Student: What is the starting design, and how does it sit on its target?

Tutor: It is a nanobody against an acylphosphatase from Actinomycetaceae.

Target: MSGDQYLKAVDVVVRGHVQGVGFRYRTMWAADEQGVAGWVRNEYDGSVKIHVEGVEHRVDMFLQTLRRGFPGARVSRLETSRSTPEGLRDFKVVY

Starting nanobody: QVQLQESGGGLVQAGGSLRLSCAASGSITRNPLMGWYRQAPGKQREFVAISFRDLTDYAGSVKGRFTISRDNAKNTVYLQMNSLEPEDTAVYYCNVEARPGYYWGQGTQVTVSA

Numbering is sequential along each chain, not an antibody scheme. The structures and effects here are model predictions, unverified by experiment.

The binder's CDR2 lies along a target helix carrying Arg24, Tyr25, Arg26, Met28, Trp29 and Asp32. CDR1 and CDR3 meet Arg26 and Trp29, while framework aromatics cover neighbouring target loops.

Student: Is E97V+P100Q likely to hurt the interaction?

Tutor: Yes, it likely does. In CDR3, Val97 still rests on target Trp29 but loses glutamate's salt bridges to target Arg26 and Arg68. Gln100 finds no lasting contact.

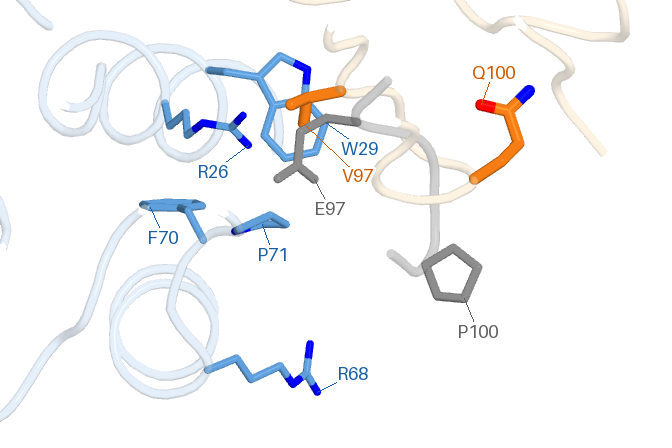
E97V+P100Q near target Arg26, Trp29 and Arg68, with old side chains gray, new ones orange and target residues blue. The close-ups each come from a single predicted structure, whose polar contacts are dashed; the text goes by what most predictions agree on, which may be fewer bonds.

Student: Does E97I+G101Q strengthen or weaken the complex?

Tutor: It is predicted to weaken it greatly, leaving no reliable pose. Isoleucine cannot form the salt bridges, and Gly101, which only grazed target Arg68, may have supplied useful flexibility.

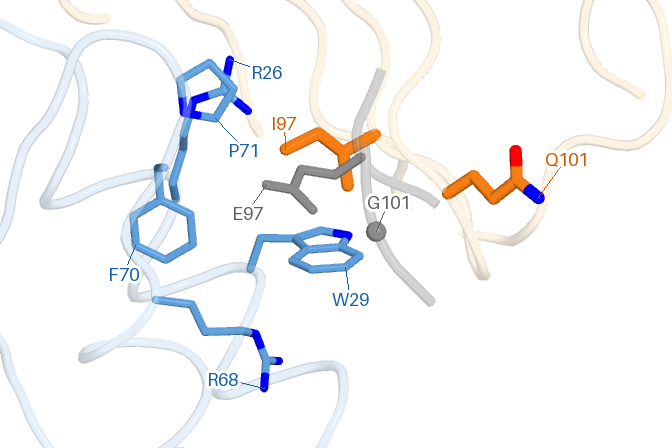
E97I+G101Q near target Arg26, Trp29 and Arg68.

Student: Tell me whether R99K+Y102F affects binding.

Tutor: It seems to: predicted binding weakens. Lys99 gains a salt bridge to target Glu33, while Phe102 keeps target Pro71 but loses Arg68. The added charge pair evidently isn't enough.

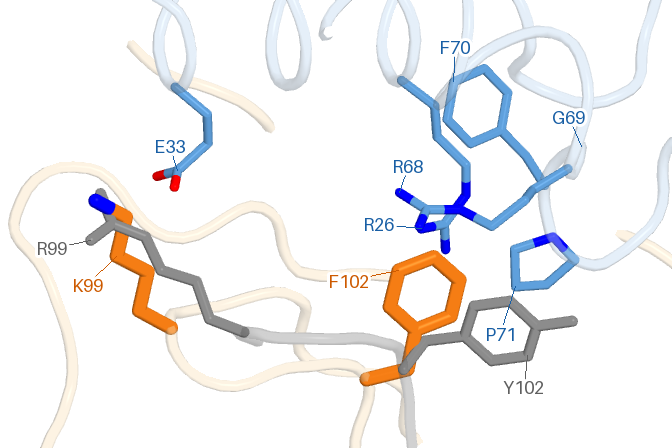
R99K+Y102F near target Glu33, Arg68 and Pro71.

Student: Characterise the outcome of I50S+F52Y+Y102K.

Tutor: Severely impaired predicted binding, with no trustworthy placement. Serine may be too small to replace Ile50 against target Tyr25 and Arg26, and Lys102 puts positive charge where tyrosine met target Arg68. No mutation can be blamed alone.

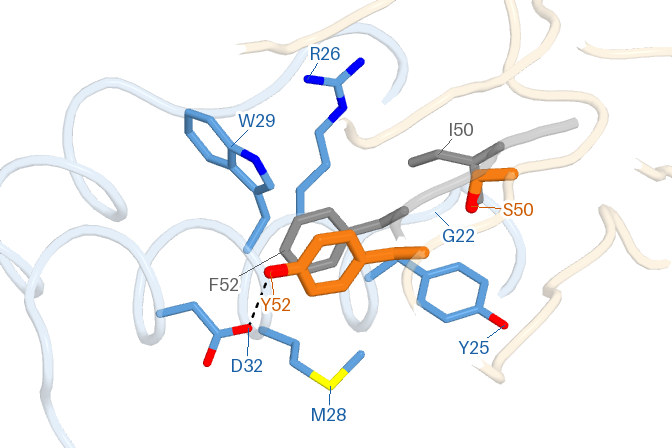
I50S and F52Y near target Tyr25, Arg26, Met28 and Trp29.

Student: How would F52Y+E97L+G101R change engagement?

Tutor: It weakens modelled engagement. Tyr52 preserves phenylalanine's packing on target Met28, Trp29 and Asp32 and adds a hydrogen bond to Asp32. However, Leu97 gives up the salt bridges, and Arg101 has no steady partner.

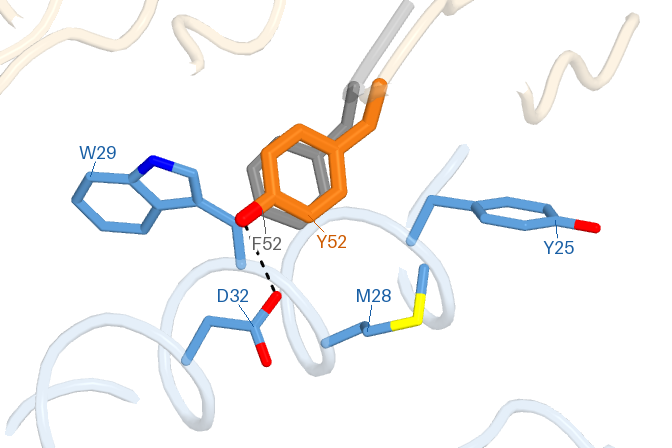
F52Y near target Met28, Trp29 and Asp32.

Student: What's T56S+E97R likely to do to binding?

Tutor: Likely diminish it sharply, with no dependable pose. Thr56 only brushed target Tyr25, so the likelier cause is placing arginine beside target Arg26 and Arg68, where like charges repel.

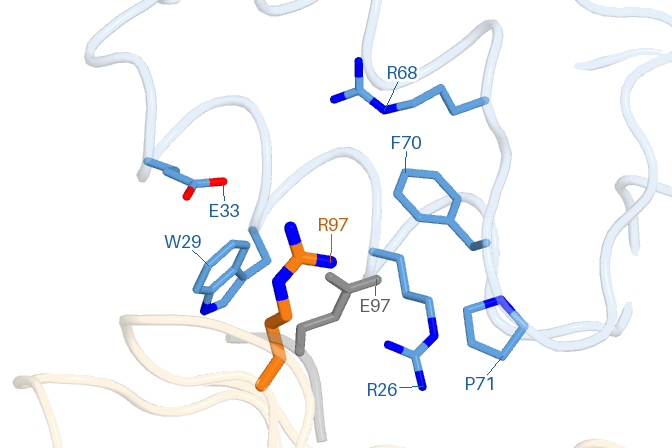
E97R near target Arg26, Trp29 and Arg68.

Student: Is F52K+D57L+G101S likely to hurt the interaction?

Tutor: Yes, badly: the prediction settles on no convincing complex. The binder gives up both its ring against target Met28 and Trp29 and the aspartate that paired with target Arg24.

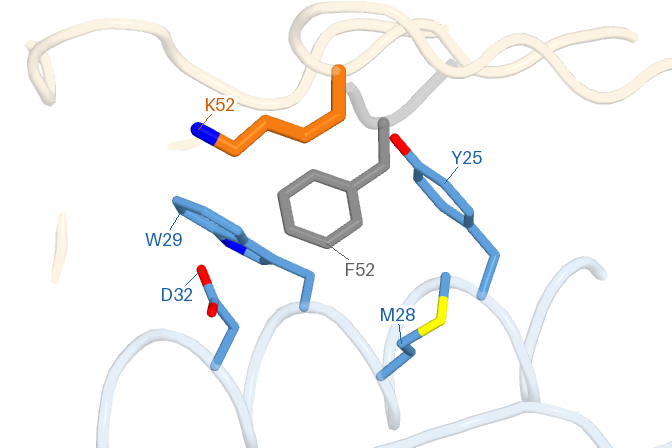
F52K near target Met28, Trp29 and Asp32.

Student: Does E97S strengthen or weaken the complex?

Tutor: It strengthens the predicted complex, which replaces the start as the running best. Ser97 loses both salt bridges but hydrogen-bonds to target Trp29 while staying against it, and binder Arg99 settles onto target Glu33. So the charge is dispensable, and a small polar group may simply fit better.

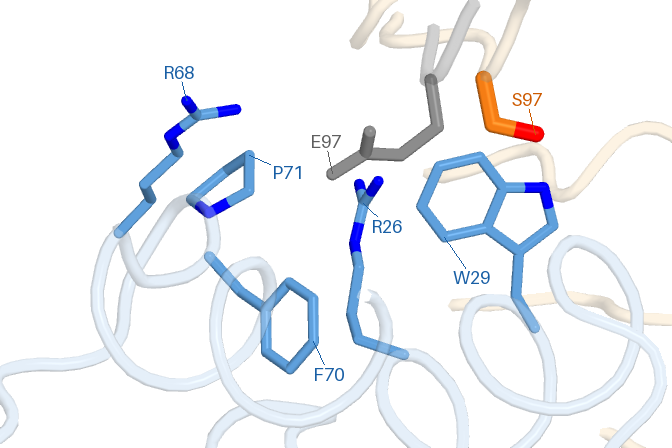
E97S near target Arg26, Trp29 and Arg68.

Student: Tell me whether F52R affects binding.

Tutor: It seems to: predicted binding weakens greatly. Arg52 forms a salt bridge with target Asp32 and still touches Trp29, but loses Met28. This lone mutation suggests that covering the hydrophobic patch matters more than pairing charges.

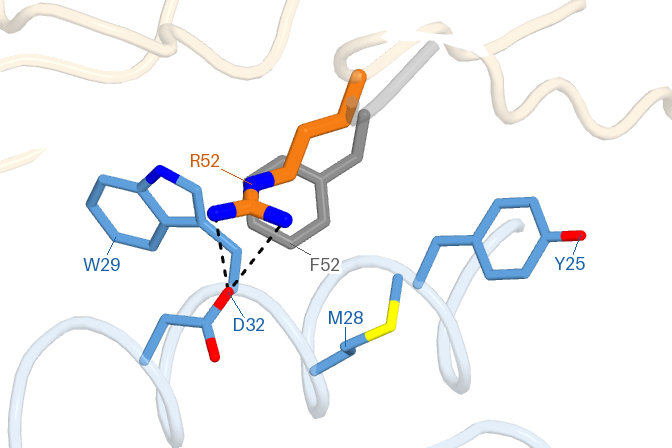
F52R near target Met28, Trp29 and Asp32.

Student: Characterise the outcome of L33V+F52L+L55E.

Tutor: Heavily impaired predicted binding. Val33 retains target Arg26 and Trp29, but Leu52 no longer reaches target Asp32, and Glu55 loses target Met28. Thinner coverage of the helix may be responsible.

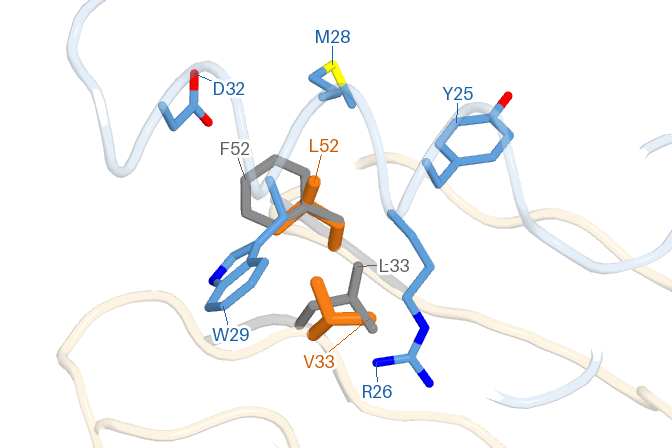
L33V and F52L near target Arg26, Met28, Trp29 and Asp32.

Student: How would F52Y+R53K+P100G change engagement?

Tutor: It strengthens modelled engagement, and all three mutations join the running best. Tyr52 keeps the ring packing and adds a hydrogen bond to target Asp32, with which Lys53 maintains the salt bridge. Gly100, like proline, has no steady contact. Elsewhere, binder Gln44 hydrogen-bonds to target Arg74, and binder Arg99 lets go of target Glu33. The hydroxyl plausibly helps, but its effect isn't isolated.

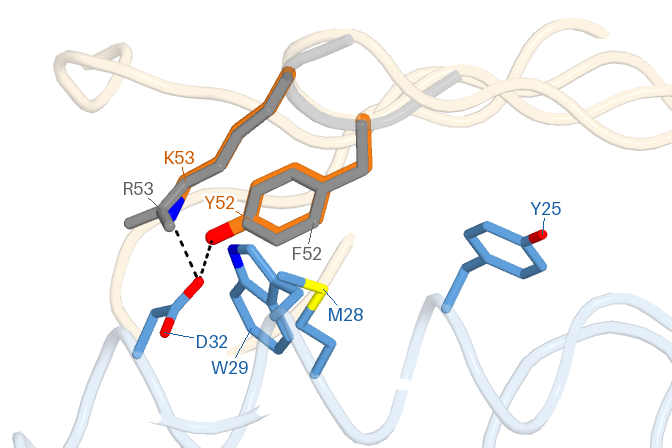
F52Y and R53K near target Met28, Trp29 and Asp32.

Student: What's Y102D likely to do to binding?

Tutor: Likely little, so the running best keeps tyrosine. Its packing on target Pro71 gives way to aspartate's glancing contact with Pro71 and Arg26, suggesting the ring isn't essential in this design.

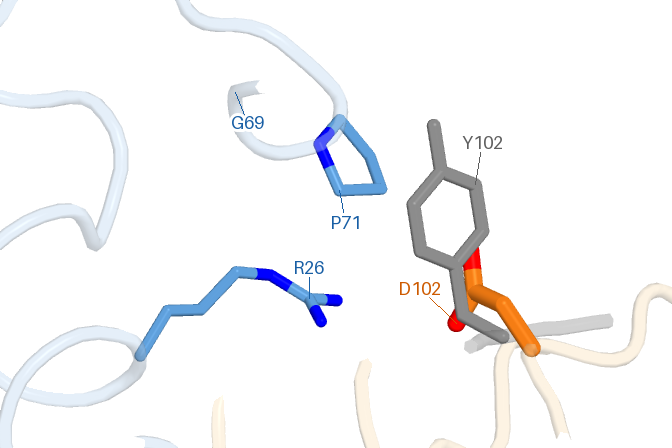
Y102D near target Arg26 and Pro71.

Student: Is L55G+G101R likely to hurt the interaction?

Tutor: No, it should actually help, and this becomes the running best. Gly55 surrenders leucine's packing on target Tyr25 and Met28, and Arg101 only skims target Trp29, so their own contacts don't explain it. Binder Gln44 also loses its hydrogen bond. But binder Ser97 gains a backbone hydrogen bond to Trp29 and binder Tyr102 now leans on that ring, perhaps because CDR3 seats better.

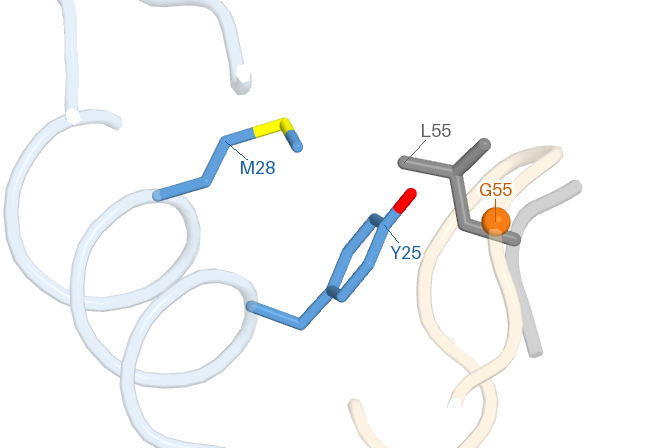
L55G near target Tyr25 and Met28.

Student: Does L33S+Y52E+G55T strengthen or weaken the complex?

Tutor: It is expected to weaken it drastically, with no credible pose. Two hydrophobic partners of target Trp29 disappear, and Glu52 would bring negative charge close to target Asp32.

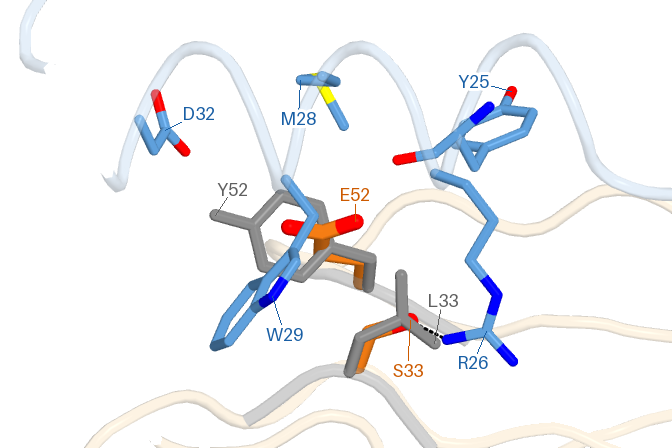
L33S and Y52E near target Arg26, Trp29 and Asp32.

Student: Tell me whether S97R+G100Y+R101N affects binding.

Tutor: It seems to: predicted binding falls steeply. Arg97 loses serine's hydrogen bonds to target Arg26 and Trp29, and Tyr100 loses glycine's backbone hydrogen bond to target Glu33. Asn101 holds nothing, and binder Tyr102 leaves Trp29.

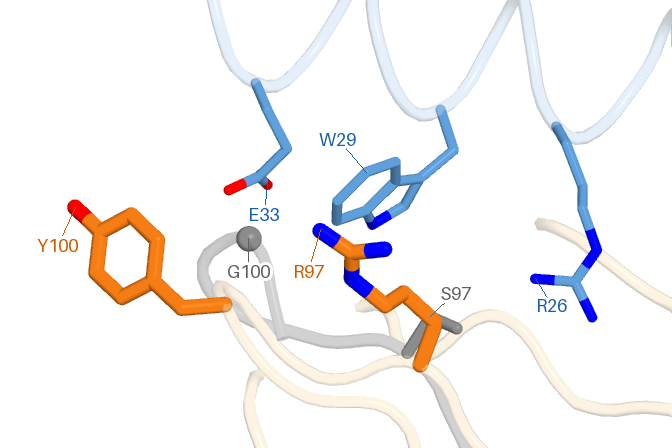
S97R and G100Y near target Arg26, Trp29 and Glu33.

Student: Characterise the outcome of S97E+R99Y+G100H.

Tutor: Greatly impaired predicted binding. Glu97 loses serine's hydrogen bonds without recovering its original salt bridges. His100 touches target Glu33 but lacks the backbone bond, and Tyr99 finds no partner. The loop may need small residues to lie close.

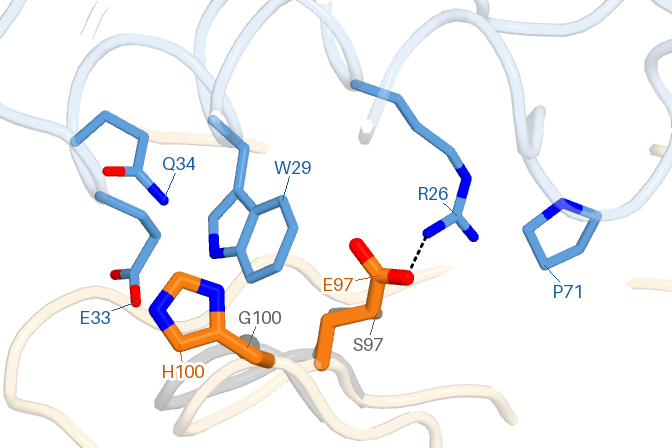
S97E and G100H near target Arg26, Trp29 and Glu33.

Student: How would L33Q+N95I change engagement?

Tutor: It weakens modelled engagement greatly, and the binder shifts. Gln33 moves from target Arg26 and Trp29 to Tyr25 and Met28. Ile95 cannot make asparagine's hydrogen bond to Arg26, and binder Tyr37 loses its own. Contacts around Arg26 may hold the binder in register.

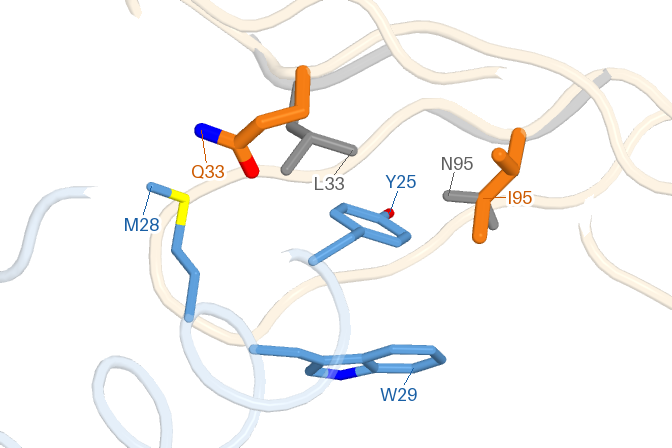
L33Q+N95I near target Tyr25, Met28 and Trp29, with the old binder laid onto the new pose.

Student: What's G55Y+S97V+A98L likely to do to binding?

Tutor: Likely diminish it a great deal. Tyr55 gains packing on target Tyr25 and Met28, but Val97 loses serine's hydrogen bonds and Leu98 makes no lasting contact. Binder Ile50 also slips off target Tyr25, so the added bulk may disturb the fit.

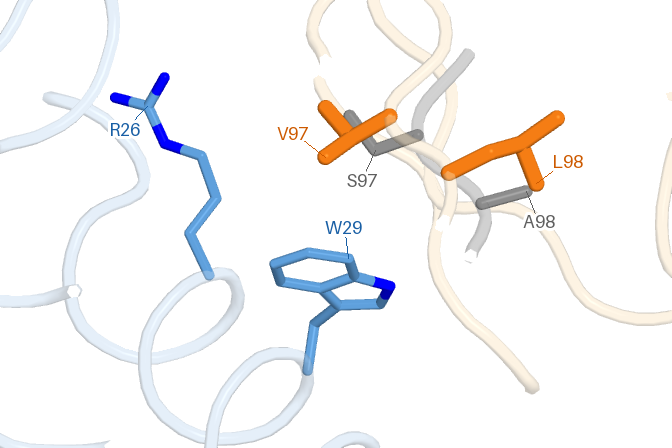
S97V and A98L near target Arg26 and Trp29.

Student: Is S97L likely to hurt the interaction?

Tutor: Yes, it likely does. Leu97 touches target Trp29 but loses the hydrogen bonds to it and to Arg26. Binder Gly100 releases target Glu33, and binder Tyr102 leaves Trp29, suggesting that serine supports the surrounding loop.

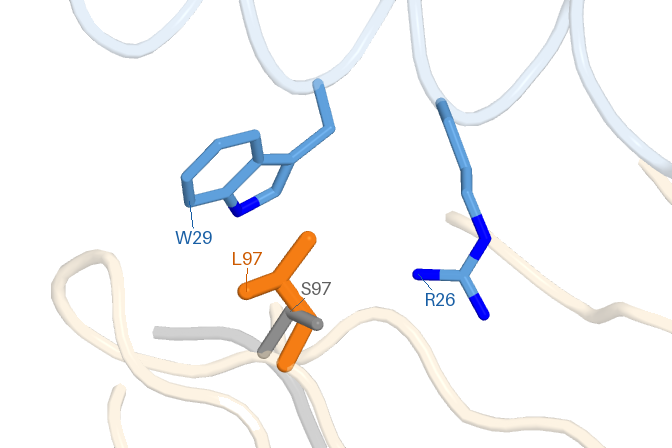
S97L near target Arg26 and Trp29.

Student: Which design is best overall?

Tutor: The one carrying F52Y+R53K+L55G+E97S+P100G+G101R. It is predicted to bind far better than the start, with a confidently modelled interface.

Its sequence: QVQLQESGGGLVQAGGSLRLSCAASGSITRNPLMGWYRQAPGKQREFVAISYKDGTDYAGSVKGRFTISRDNAKNTVYLQMNSLEPEDTAVYYCNVSARGRYYWGQGTQVTVSA

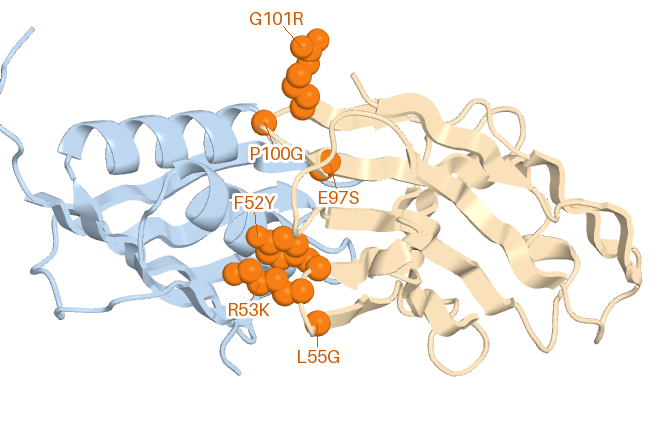
The final complex, with the target pale blue, the binder pale orange and side chains that differ from the start as orange spheres.

Student: What does this target want from a binder?

Tutor: The predictions favor an aromatic ring at binder position 52, covering target Met28 and Trp29, and a small polar serine at 97, beside target Arg26 and Trp29. Single mutations support both.

With less direct evidence, they favor hydrophobic Leu33 and Ile50 against the helix, Tyr37 and Asn95 hydrogen-bonding to target Arg26, a positive residue at 53 for target Asp32, and Asp57 for target Arg24. Glycine is accommodated at 55 and 100. Binder Phe47 and Trp104 cover the target's Gly20–Gly22 loop and Pro71 respectively, though neither is varied.

The predictions argue against charge at 52, larger or hydrophobic residues at 97, and probably bulk at 100. Above all, they discourage trading close packing on the helix for an extra salt bridge.